Biochemist: The target is an ankyrin repeat domain-containing protein from Enterobacterales: MKKLIILFIMLFSALPMQGCEKKMNYEAKNYFKGKNLEVAKIISDGDRNLLKKEISAMSKMELNLKAKEDMTLLFWAILNSMDDNATPERLNIITDLVKAGADPLQPRDKGKSSPAEFVMKASRGVWIRAMLDGGLNPNAKDRTYNEPIVFESRYAPNNDSLKVMLDYGVDKNIKNSLGQTLLMSAFLSSSFEQVKLLLEKGAEPNPVDDSGLSMITIVNREIKDSKEGSEYNSECKVILALMKEHGAG

The starting binder is a nanobody: QVQLQESGGGLVQAGGSLRLSCAASGSNLGEMYLGWYRQAPGKEREQVAGIFAKFFAHYADSVKGRFTISRDNDTVYLQMNSLKPEDTAVYYCAATEDPFGFSADSMDYWGQGTQVTVSS

Here is the predicted structure of the unmutated complex.
């Protein structure tokens, strides 16, 4: 009722009533101690030049120390570069940390996620790009489950991070622990836009998993077993046609 | 201590929409990862969506493009469009003080749940 009245009276009166965007209120002292607290404050300030100087003298062990709540310098840099803070300077701090030996694959104790896996789920590819520029191998696997990190793209709201990984030369046919490619996994999860992107980018159109099951067999089965005329049935037929266009038998 | 209370569930026809709300109370809610989980009868609880920050929201592949998670101060929302019978489940709001929490094992607080039923 009040939204409708505000919109009728003056469309813009509701806009000034929008509260301030919530600020991140993380302080380095709540997590870090000693040298790492000094470095974390430099990261918070966004002072890239001073950061590069300070981290050049740090060992990989020091760079990767887990502070309170499993906070690391690399996760701290991600937090300080979120949303509107994704400036070139703050993204380059992520790159500098990775170049110096901060491990984008280091799992947390809680939840087991790594910095690379976390940013693969983001709706912009700028964070994974920063890590790749720092030397992250696009074919890297997570240290907990030995799964290629590119498979995390299935949980992102768009394909921005996947497109960055493709631009940096990820193996389009890299396989998970079941012998499935990302193309197969995306189809099985009904991520049809990701299937179409991968085919467009030259992924093997008819991969075979470790059990000998081919994607063309799976897609034909789904067409046969789904309701004719349904949206799902129609999408499977589109996918089959695209697979054949790209060279599936 | 964080308290979570879901609302907005109900019965809806396939193709319809629902908007779930989760009222959260406690200190430092803006520093928390917030998420929606669901559990269908006889199935394990699964993550539906999670959000920490504007560009750090993610979705189960089964719902992306149809569901949108958002937050407004102490309230998190799940807009559910193009609902299917397969979306029938109890939906739970969850929260953790860990901004990097993406698994159910990471969630520190859970709501009581709200039933969503999608009829064909």
């Amino acid at each position: 009722m009040k939204k409708l009245i505000i919109l009728f009276i003056m469309l813009f009166s509701a806009l000034p009533m929008q509260g301030c965007e919530k600020k991140m209120n993380y302080e380095a002292k709540n997590y870090f101690k000693g040298k790492n607290l000094e470095v974390a404050k430099i990261i918070s300030d966004g002072d890239r030049n001073l950061l590069k100087k300070e981290i050049s003298a740090m060992s990989k062990m020091e760079l990767n120390l887990k502070a309170k709540e499993d906070m690391t310098l690399l996760f701290w840099a991600i937090l300080n570069s979120m949303d509107d803070n994704a400036t070139p300077e703050r993204l380059n701090i992520i790159t500098d940390l990775v170049k110096a030996g901060a491990d984008p694959l280091q799992p947390r104790d809680k939840g087991k996620s790594s910095p690379a896996e976390f940013v693969m789920k983001a709706s912009r590819g700028v964070w994974i790009r920063a890590m790749l520029d720092g030397g992250l191998n696009p074919n890297a696997k997570d240290r907990t489950y030995n799964e290629p990190i590119v498979f995390e793209s299935r949980y992102a709201p768009n394909n921005d991070s996947l497109k960055v990984m493709l631009d940096y030369g990820v193996d389009k046919n890299i396989k998970n622990s079941l012998g499935q490619t990302l193309l197969m996994s995306a189809f099985l999860s009904s991520s049809f836009e990701q299937v179409k992107l991968l085919l467009e980018k030259g992924a093997e159109p008819n991969p075979v998993d470790d059990s000998g099951l081919s994607m063309i067999t799976i897609v034909n089965r789904e067409i046969k077993d789904s309701k004719e005329g349904s949206e799902y049935n129609s999408e499977c037929k589109v996918i089959l046609a695209l697979m054949k266009e790209h060279g599936a038998g | 201590q964080v308290q979570l209370q879901e609302s907005g569930g109900g019965l809806v026809q396939a193709g319809g929409s629902l908007r779930l709300s989760c009222a959260a109370s406690g200190s430092n809610l803006g520093e928390m990862y917030l998420g929606w989980y669901r559990q269908a009868p006889g199935k394990e609880r699964e993550q539906v969506a999670g959000i920490f920050a504007k560009f750090f929201a993610h979705y189960a592949d089964s719902v992306k493009g149809r569901f949108t998670i958002s937050r407004d101060n102490d309230t998190v929302y799940l807009q559910m469009n193009s609902l299917k019978p397969e979306d029938t489940a109890v939906y739970y709001c969850a929260a953790t003080e860990d901004p990097f929490g993406f698994s159910a094992d990471s969630m520190d607080y859970w709501g009581q749940g709200t039933q969503v039923t999608v009829s064909s």

Where do they meet?

Structural biologist: Every structure and outcome here is a computed prediction, with no lab measurement behind it. Numbering runs sequentially along each chain, not by an antibody scheme.

In the binder's CDR2, F52 rests against target M24, Y26, L79 and M82, and F56 against target M82, F118, A122 and W127. From CDR3, F100 meets target M71, F75, L79, R108 and F118. Around this largely hydrophobic surface, target D83, R108 and S123 make polar contacts.

Biochemist: What does F52E with P99G do to binding?

Structural biologist: It greatly weakens predicted binding. Binder F52 and P99 both contact target L79, and the mutant cannot be placed reliably. A charge on a nonpolar patch or a floppier CDR3 could be responsible.

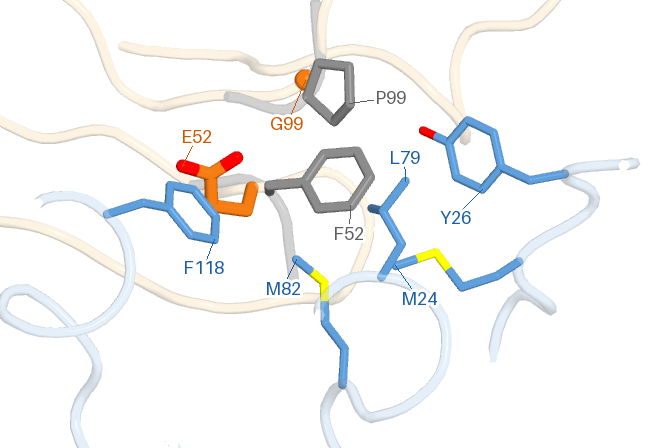
F52E and P99G are overlaid on the earlier pose, with old side chains gray, new ones orange, and target M24, Y26, L79 and M82 blue. The close-ups each come from a single predicted structure, whose polar contacts are dashed; the text goes by what most predictions agree on, which may be fewer bonds.

Biochemist: True or false: relative to the running best, L29F with F52L would favor binding.

Structural biologist: False; it is predicted to disfavor binding strongly. Binder L29, in CDR1, has no consistent target contact, while F52 does. With no trustworthy pose for the mutant, neither replacement can be singled out.

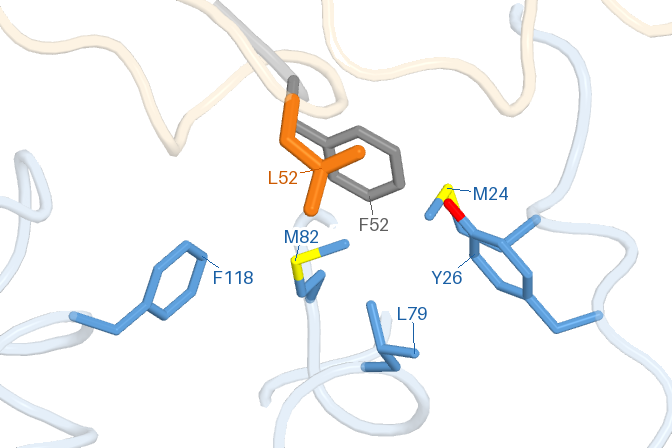
F52L is shown beside target M24, Y26, L79 and M82.

Biochemist: Is binding impaired by A53S?

Structural biologist: No, predicted binding is preserved. This CDR2 alanine only grazes target M24, M82 and D83. Serine hydrogen-bonds to D83, and binder framework residue D61 gains a salt bridge to target R154. These bring no clear benefit, so the starting design stays.

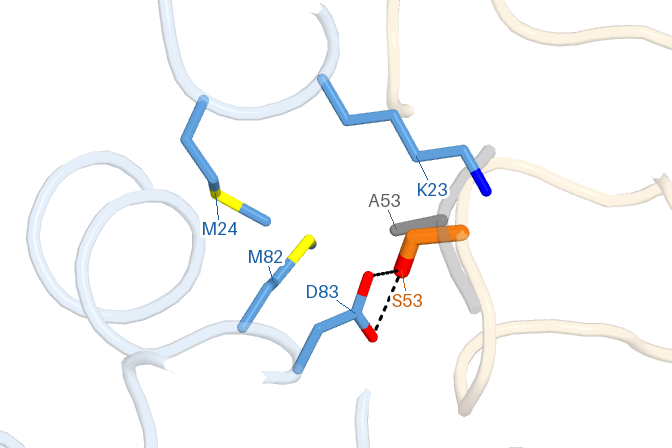
A53S is shown beside target M24, M82 and D83.

Biochemist: What does F102W with S106G do to binding?

Structural biologist: Nothing notable; modelled binding holds steady. In CDR3, tryptophan keeps phenylalanine's contact with target K121 but not F118, and glycine gives up most of serine's contact with target K110. The pose shifts, and binder D61 again pairs with target R154. Neither replacement is kept.

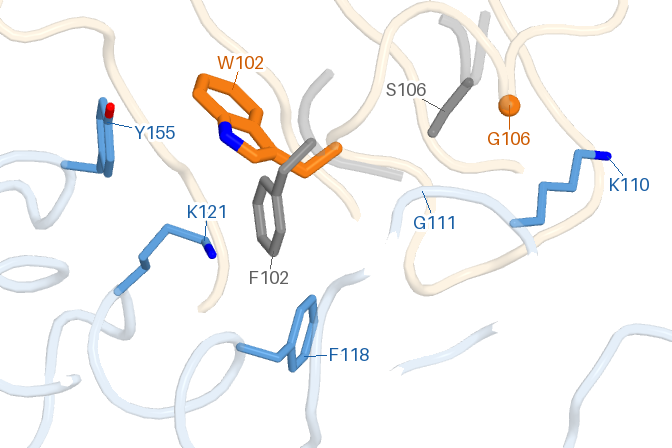
F102W and S106G are shown with target K110, F118 and K121.

Biochemist: True or false: T96Q with P99I would favor binding.

Structural biologist: False; predicted binding falls sharply. In CDR3, T96 only brushes target K110, while P99 lies against target L79. No reliable pose emerges. Proline may help shape the loop, but its replacement is not isolated here.

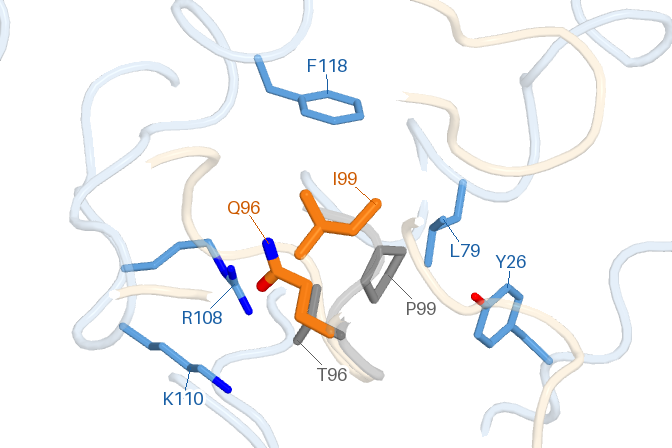
T96Q and P99I are overlaid on the earlier pose near target Y26, L79 and K110.

Biochemist: Is binding impaired by Y59M with D98K?

Structural biologist: Yes, severely, in the prediction. Binder Y59 pairs its backbone with that of target Y155 and leans on P157, while binder D98 forms a salt bridge with target R108. Lysine might repel that arginine, though the mutant's placement is uncertain and either replacement could matter.

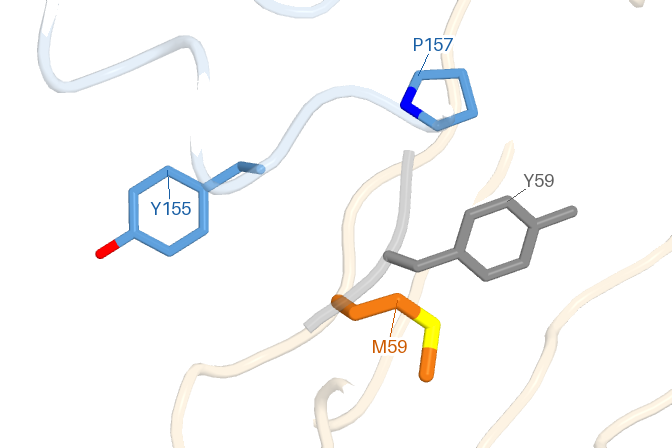
Y59M is shown beside target Y155 and P157.

Biochemist: What does F56L with Y59W do to binding?

Structural biologist: It greatly weakens computed binding. Leucine may underfill binder F56's space among target M82, F118 and W127, or tryptophan may fit poorly beside target P157. There is no dependable pose to settle it.

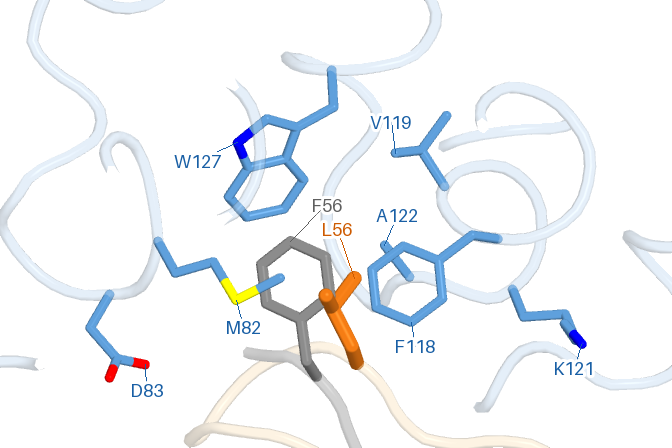
F56L is shown among target M82, F118, A122 and W127.

Biochemist: True or false: A53S with F55S would favor binding.

Structural biologist: True, by prediction, and this mutant becomes the running best. Both CDR2 serines hydrogen-bond to target D83. Binder S55 drops phenylalanine's packing against target R124 but keeps the W127 contact and the backbone bonds to D83 and S123. As the pose shifts, binder F56 reaches target V119 and binder D61 pairs with target R154. Since A53S alone is neutral, F55S seems to make the difference, perhaps in partnership with it.

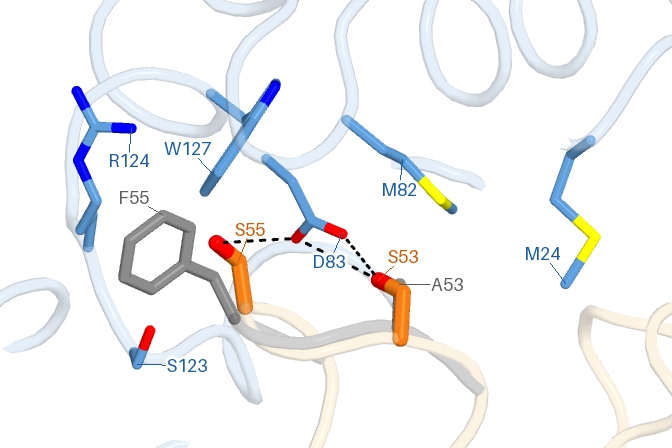
A53S and F55S are shown with target D83, S123, R124 and W127.

Biochemist: Is binding impaired by G30E with F100Y?

Structural biologist: Yes, predicted binding is badly impaired. Binder position 30 stays marginal, moving from target K22 toward M24 and Y26. Binder Y100 loses phenylalanine's hydrophobic packing and makes a backbone hydrogen bond to target S113. The pose shifts, breaking binder Y59's bond to target Y155 and binder D61's salt bridge. The added hydroxyl may suit the pocket poorly, although G30E could contribute.

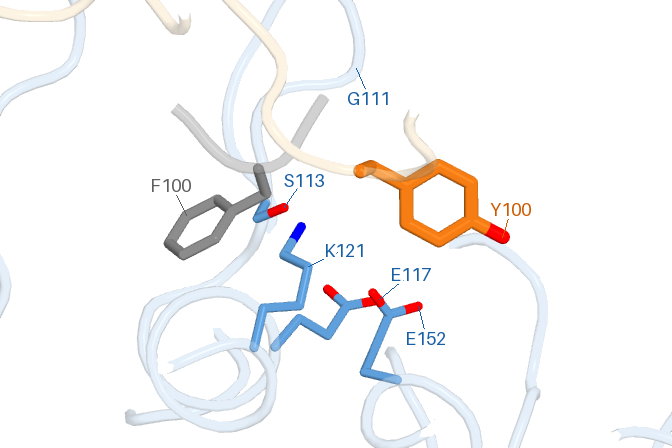
F100Y is shown near target S113, E117 and K121, with the old binder overlaid on the new pose.

Biochemist: What does G30I with E31N do to binding?

Structural biologist: It strengthens predicted binding, and both CDR1 replacements carry forward. In the running best, E31 only skims target M24 and Y26. Asparagine hydrogen-bonds to the backbone of target N25, and rests against Y26 while bonding to it through its own backbone. Binder I30 merely grazes target K23. In the shifted pose, binder P99 gains target Y26 and binder S106 leaves target K110. The contacts point to N31, but nothing isolates it.

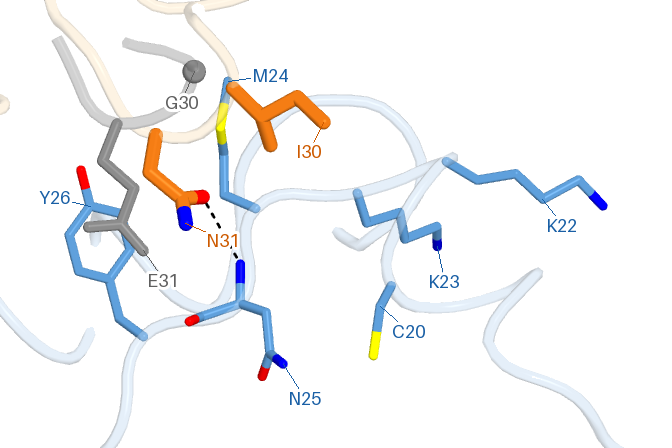
G30I and E31N are shown with target K22, K23, N25 and Y26.

Biochemist: True or false: relative to the running best, F52L alone would favor binding.

Structural biologist: True; modelled binding improves, and F52L is kept. Leucine holds target M24 and M82 but releases Y26 and L79. Binder I30 and S53 settle against target M24 and M82 respectively, while binder F102 leaves target K121. A smaller hydrophobe may let its neighbors approach. The earlier loss with this replacement may therefore reflect L29F or the different background.

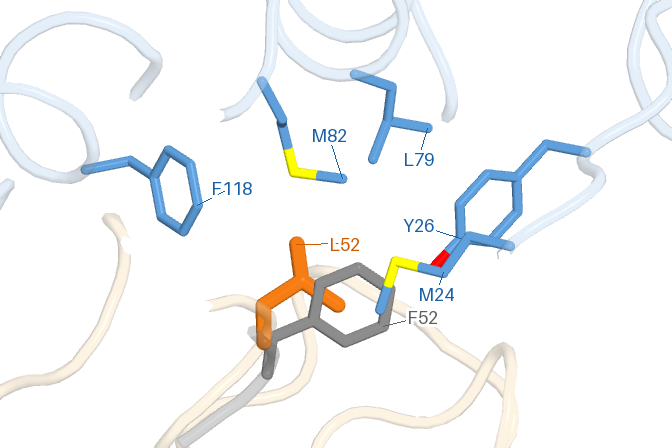
F52L is shown among target M24, Y26, L79 and M82.

Biochemist: Is binding impaired by F56A?

Structural biologist: Yes, the predicted loss is large. The ring spans target I78, M82, F118, V119, A122 and W127, whereas alanine reaches only F118. Binder L52 and S53 also lose target M82, and binder K54 loses its backbone bond to target D83. This single replacement suggests that F56 anchors CDR2.

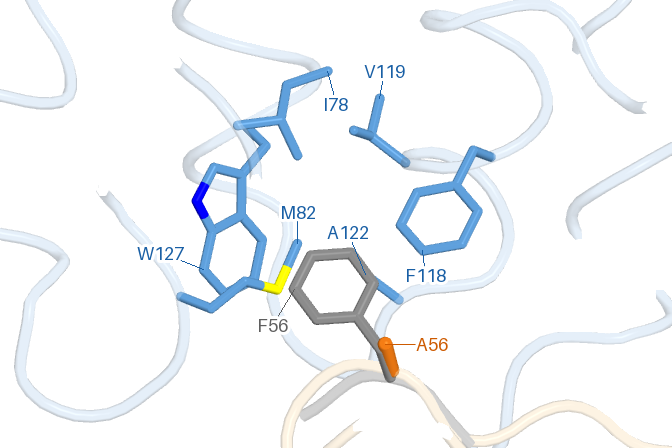
F56A is shown among target I78, M82, F118 and W127.

Biochemist: What does S55R with Y109F do to binding?

Structural biologist: It sharply weakens predicted binding. Binder S55 bonds to target D83 and S123, while binder Y109, in CDR3, has no lasting contact. Arginine might crowd the site or repel target R124, but without a credible pose that remains a guess.

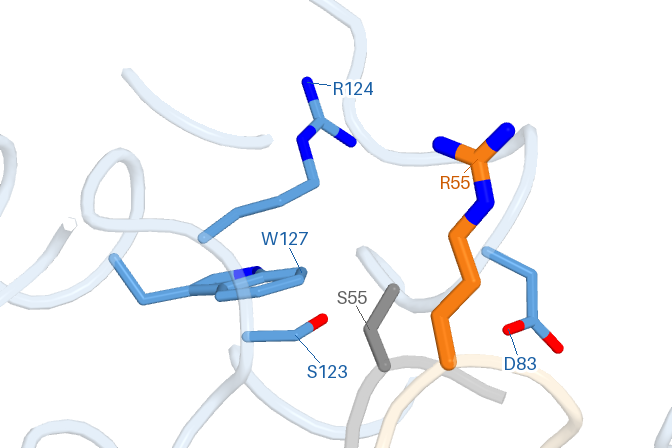
S55R is shown beside target D83, S123, R124 and W127.

Biochemist: True or false: I30E with F100W would favor binding.

Structural biologist: False; it is expected to disfavor binding strongly. Glutamate loses isoleucine's packing against target K22 and M24. Tryptophan keeps target F75 and R108, bonds to the backbone of E69 and reaches S113 through P115, but abandons M71, L79 and F118. The new contacts apparently cannot offset what the two positions lose.

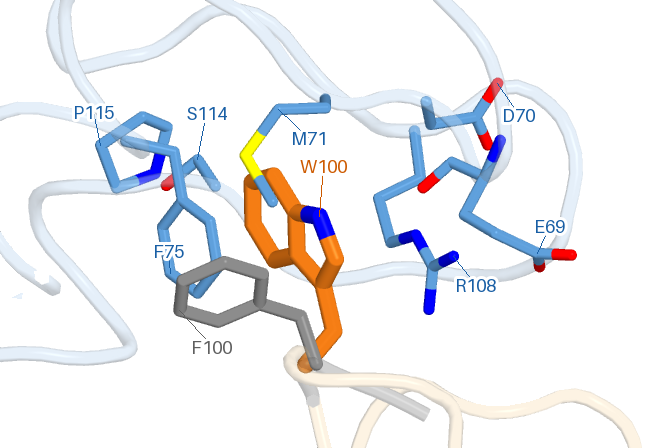
F100W is shown with target E69, M71, F75 and R108.

Biochemist: Is binding impaired by S27G with F100K?

Structural biologist: Yes, computed binding is much weaker. Binder position 27 has no stable contact either way. Lysine trades the ring's hydrophobic packing for a salt bridge to target E117, the pose shifts, and binder N31 loses its bonds to target N25 and Y26. Losing the ring is the likelier cause, though glycine could also loosen CDR1.

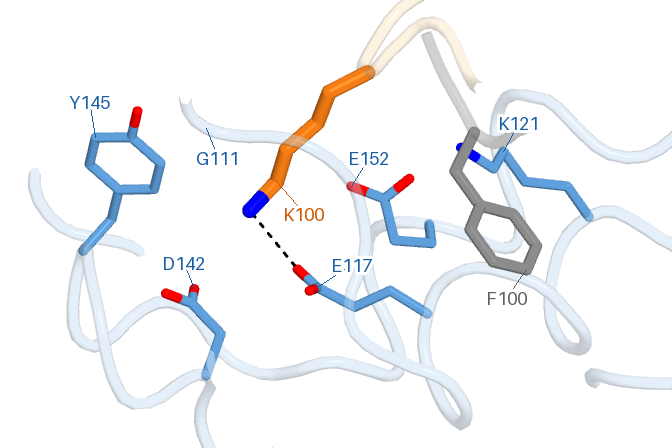
F100K is shown near target E117, K121 and E152, with the old binder overlaid on the new pose.

Biochemist: What does N31S with S53G do to binding?

Structural biologist: It greatly weakens modelled binding. Binder S31 keeps asparagine's contacts with target N25 and Y26. Binder G53 loses the packing against target M82 and the bond to D83, and binder F56 loses target I78. Since alanine and serine perform alike at 53 in the starting design, the missing bond may not explain it. Glycine's flexibility is another possibility, and N31S is not ruled out.

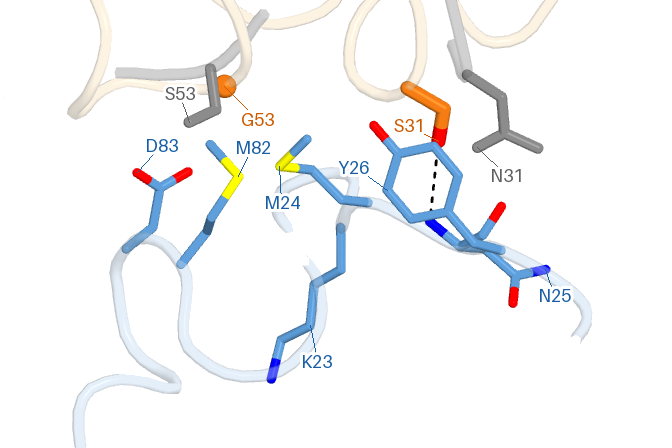
N31S and S53G are shown with target N25, Y26, M82 and D83.

Biochemist: True or false: S55H would favor binding.

Structural biologist: False; predicted binding is essentially unaffected, so serine stays. Histidine gives up the side-chain bond to target D83 but makes one to S123, touches R124 and W127, and keeps backbone bonds to D83 and S123. Small size therefore seems unnecessary here.

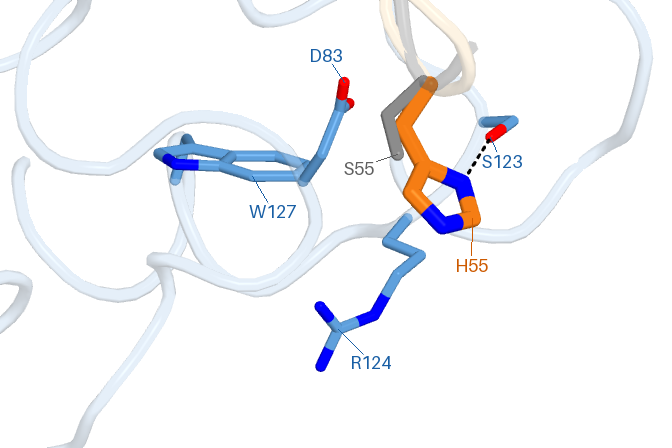
S55H is shown beside target D83, S123, R124 and W127.

Biochemist: Which design is best overall?

Structural biologist: The one carrying G30I, E31N, F52L, A53S and F55S. Its interface is modelled with confidence, and its predicted binding is far better than the starting design's.

Its sequence is: QVQLQESGGGLVQAGGSLRLSCAASGSNLINMYLGWYRQAPGKEREQVAGILSKSFAHYADSVKGRFTISRDNDTVYLQMNSLKPEDTAVYYCAATEDPFGFSADSMDYWGQGTQVTVSS

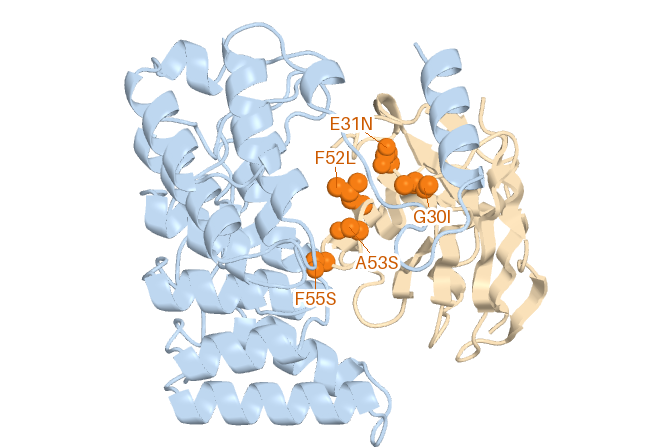
The final complex shows the target in pale blue and the binder in pale orange, with side chains changed from the start as orange spheres.

Biochemist: So what does this target want from a binder?

Structural biologist: The predictions favor well-fitted hydrophobic anchors edged by uncharged polar residues. Keep phenylalanine at binder 56, against target M82, F118 and W127, and at binder 100, against target M71, F75 and L79. The evidence for F56 is direct, whereas tyrosine, tryptophan and lysine at 100 each fare badly alongside another replacement.

They also favor leucine at binder 52, beside target M24 and M82, and binder I30 with N31 along target K22 to Y26. Near target D83 and S123, they favor serine at binder 53 with serine or histidine at 55.

Binder Y59, D98 and P99 are best retained, although that advice rests on paired replacements. With the same caveat, avoid introducing charges at binder 30, 52, 55 or 100, or glycine at 53 or 99. An extra hydrogen bond or salt bridge does not appear to repay the loss of an anchor's packing.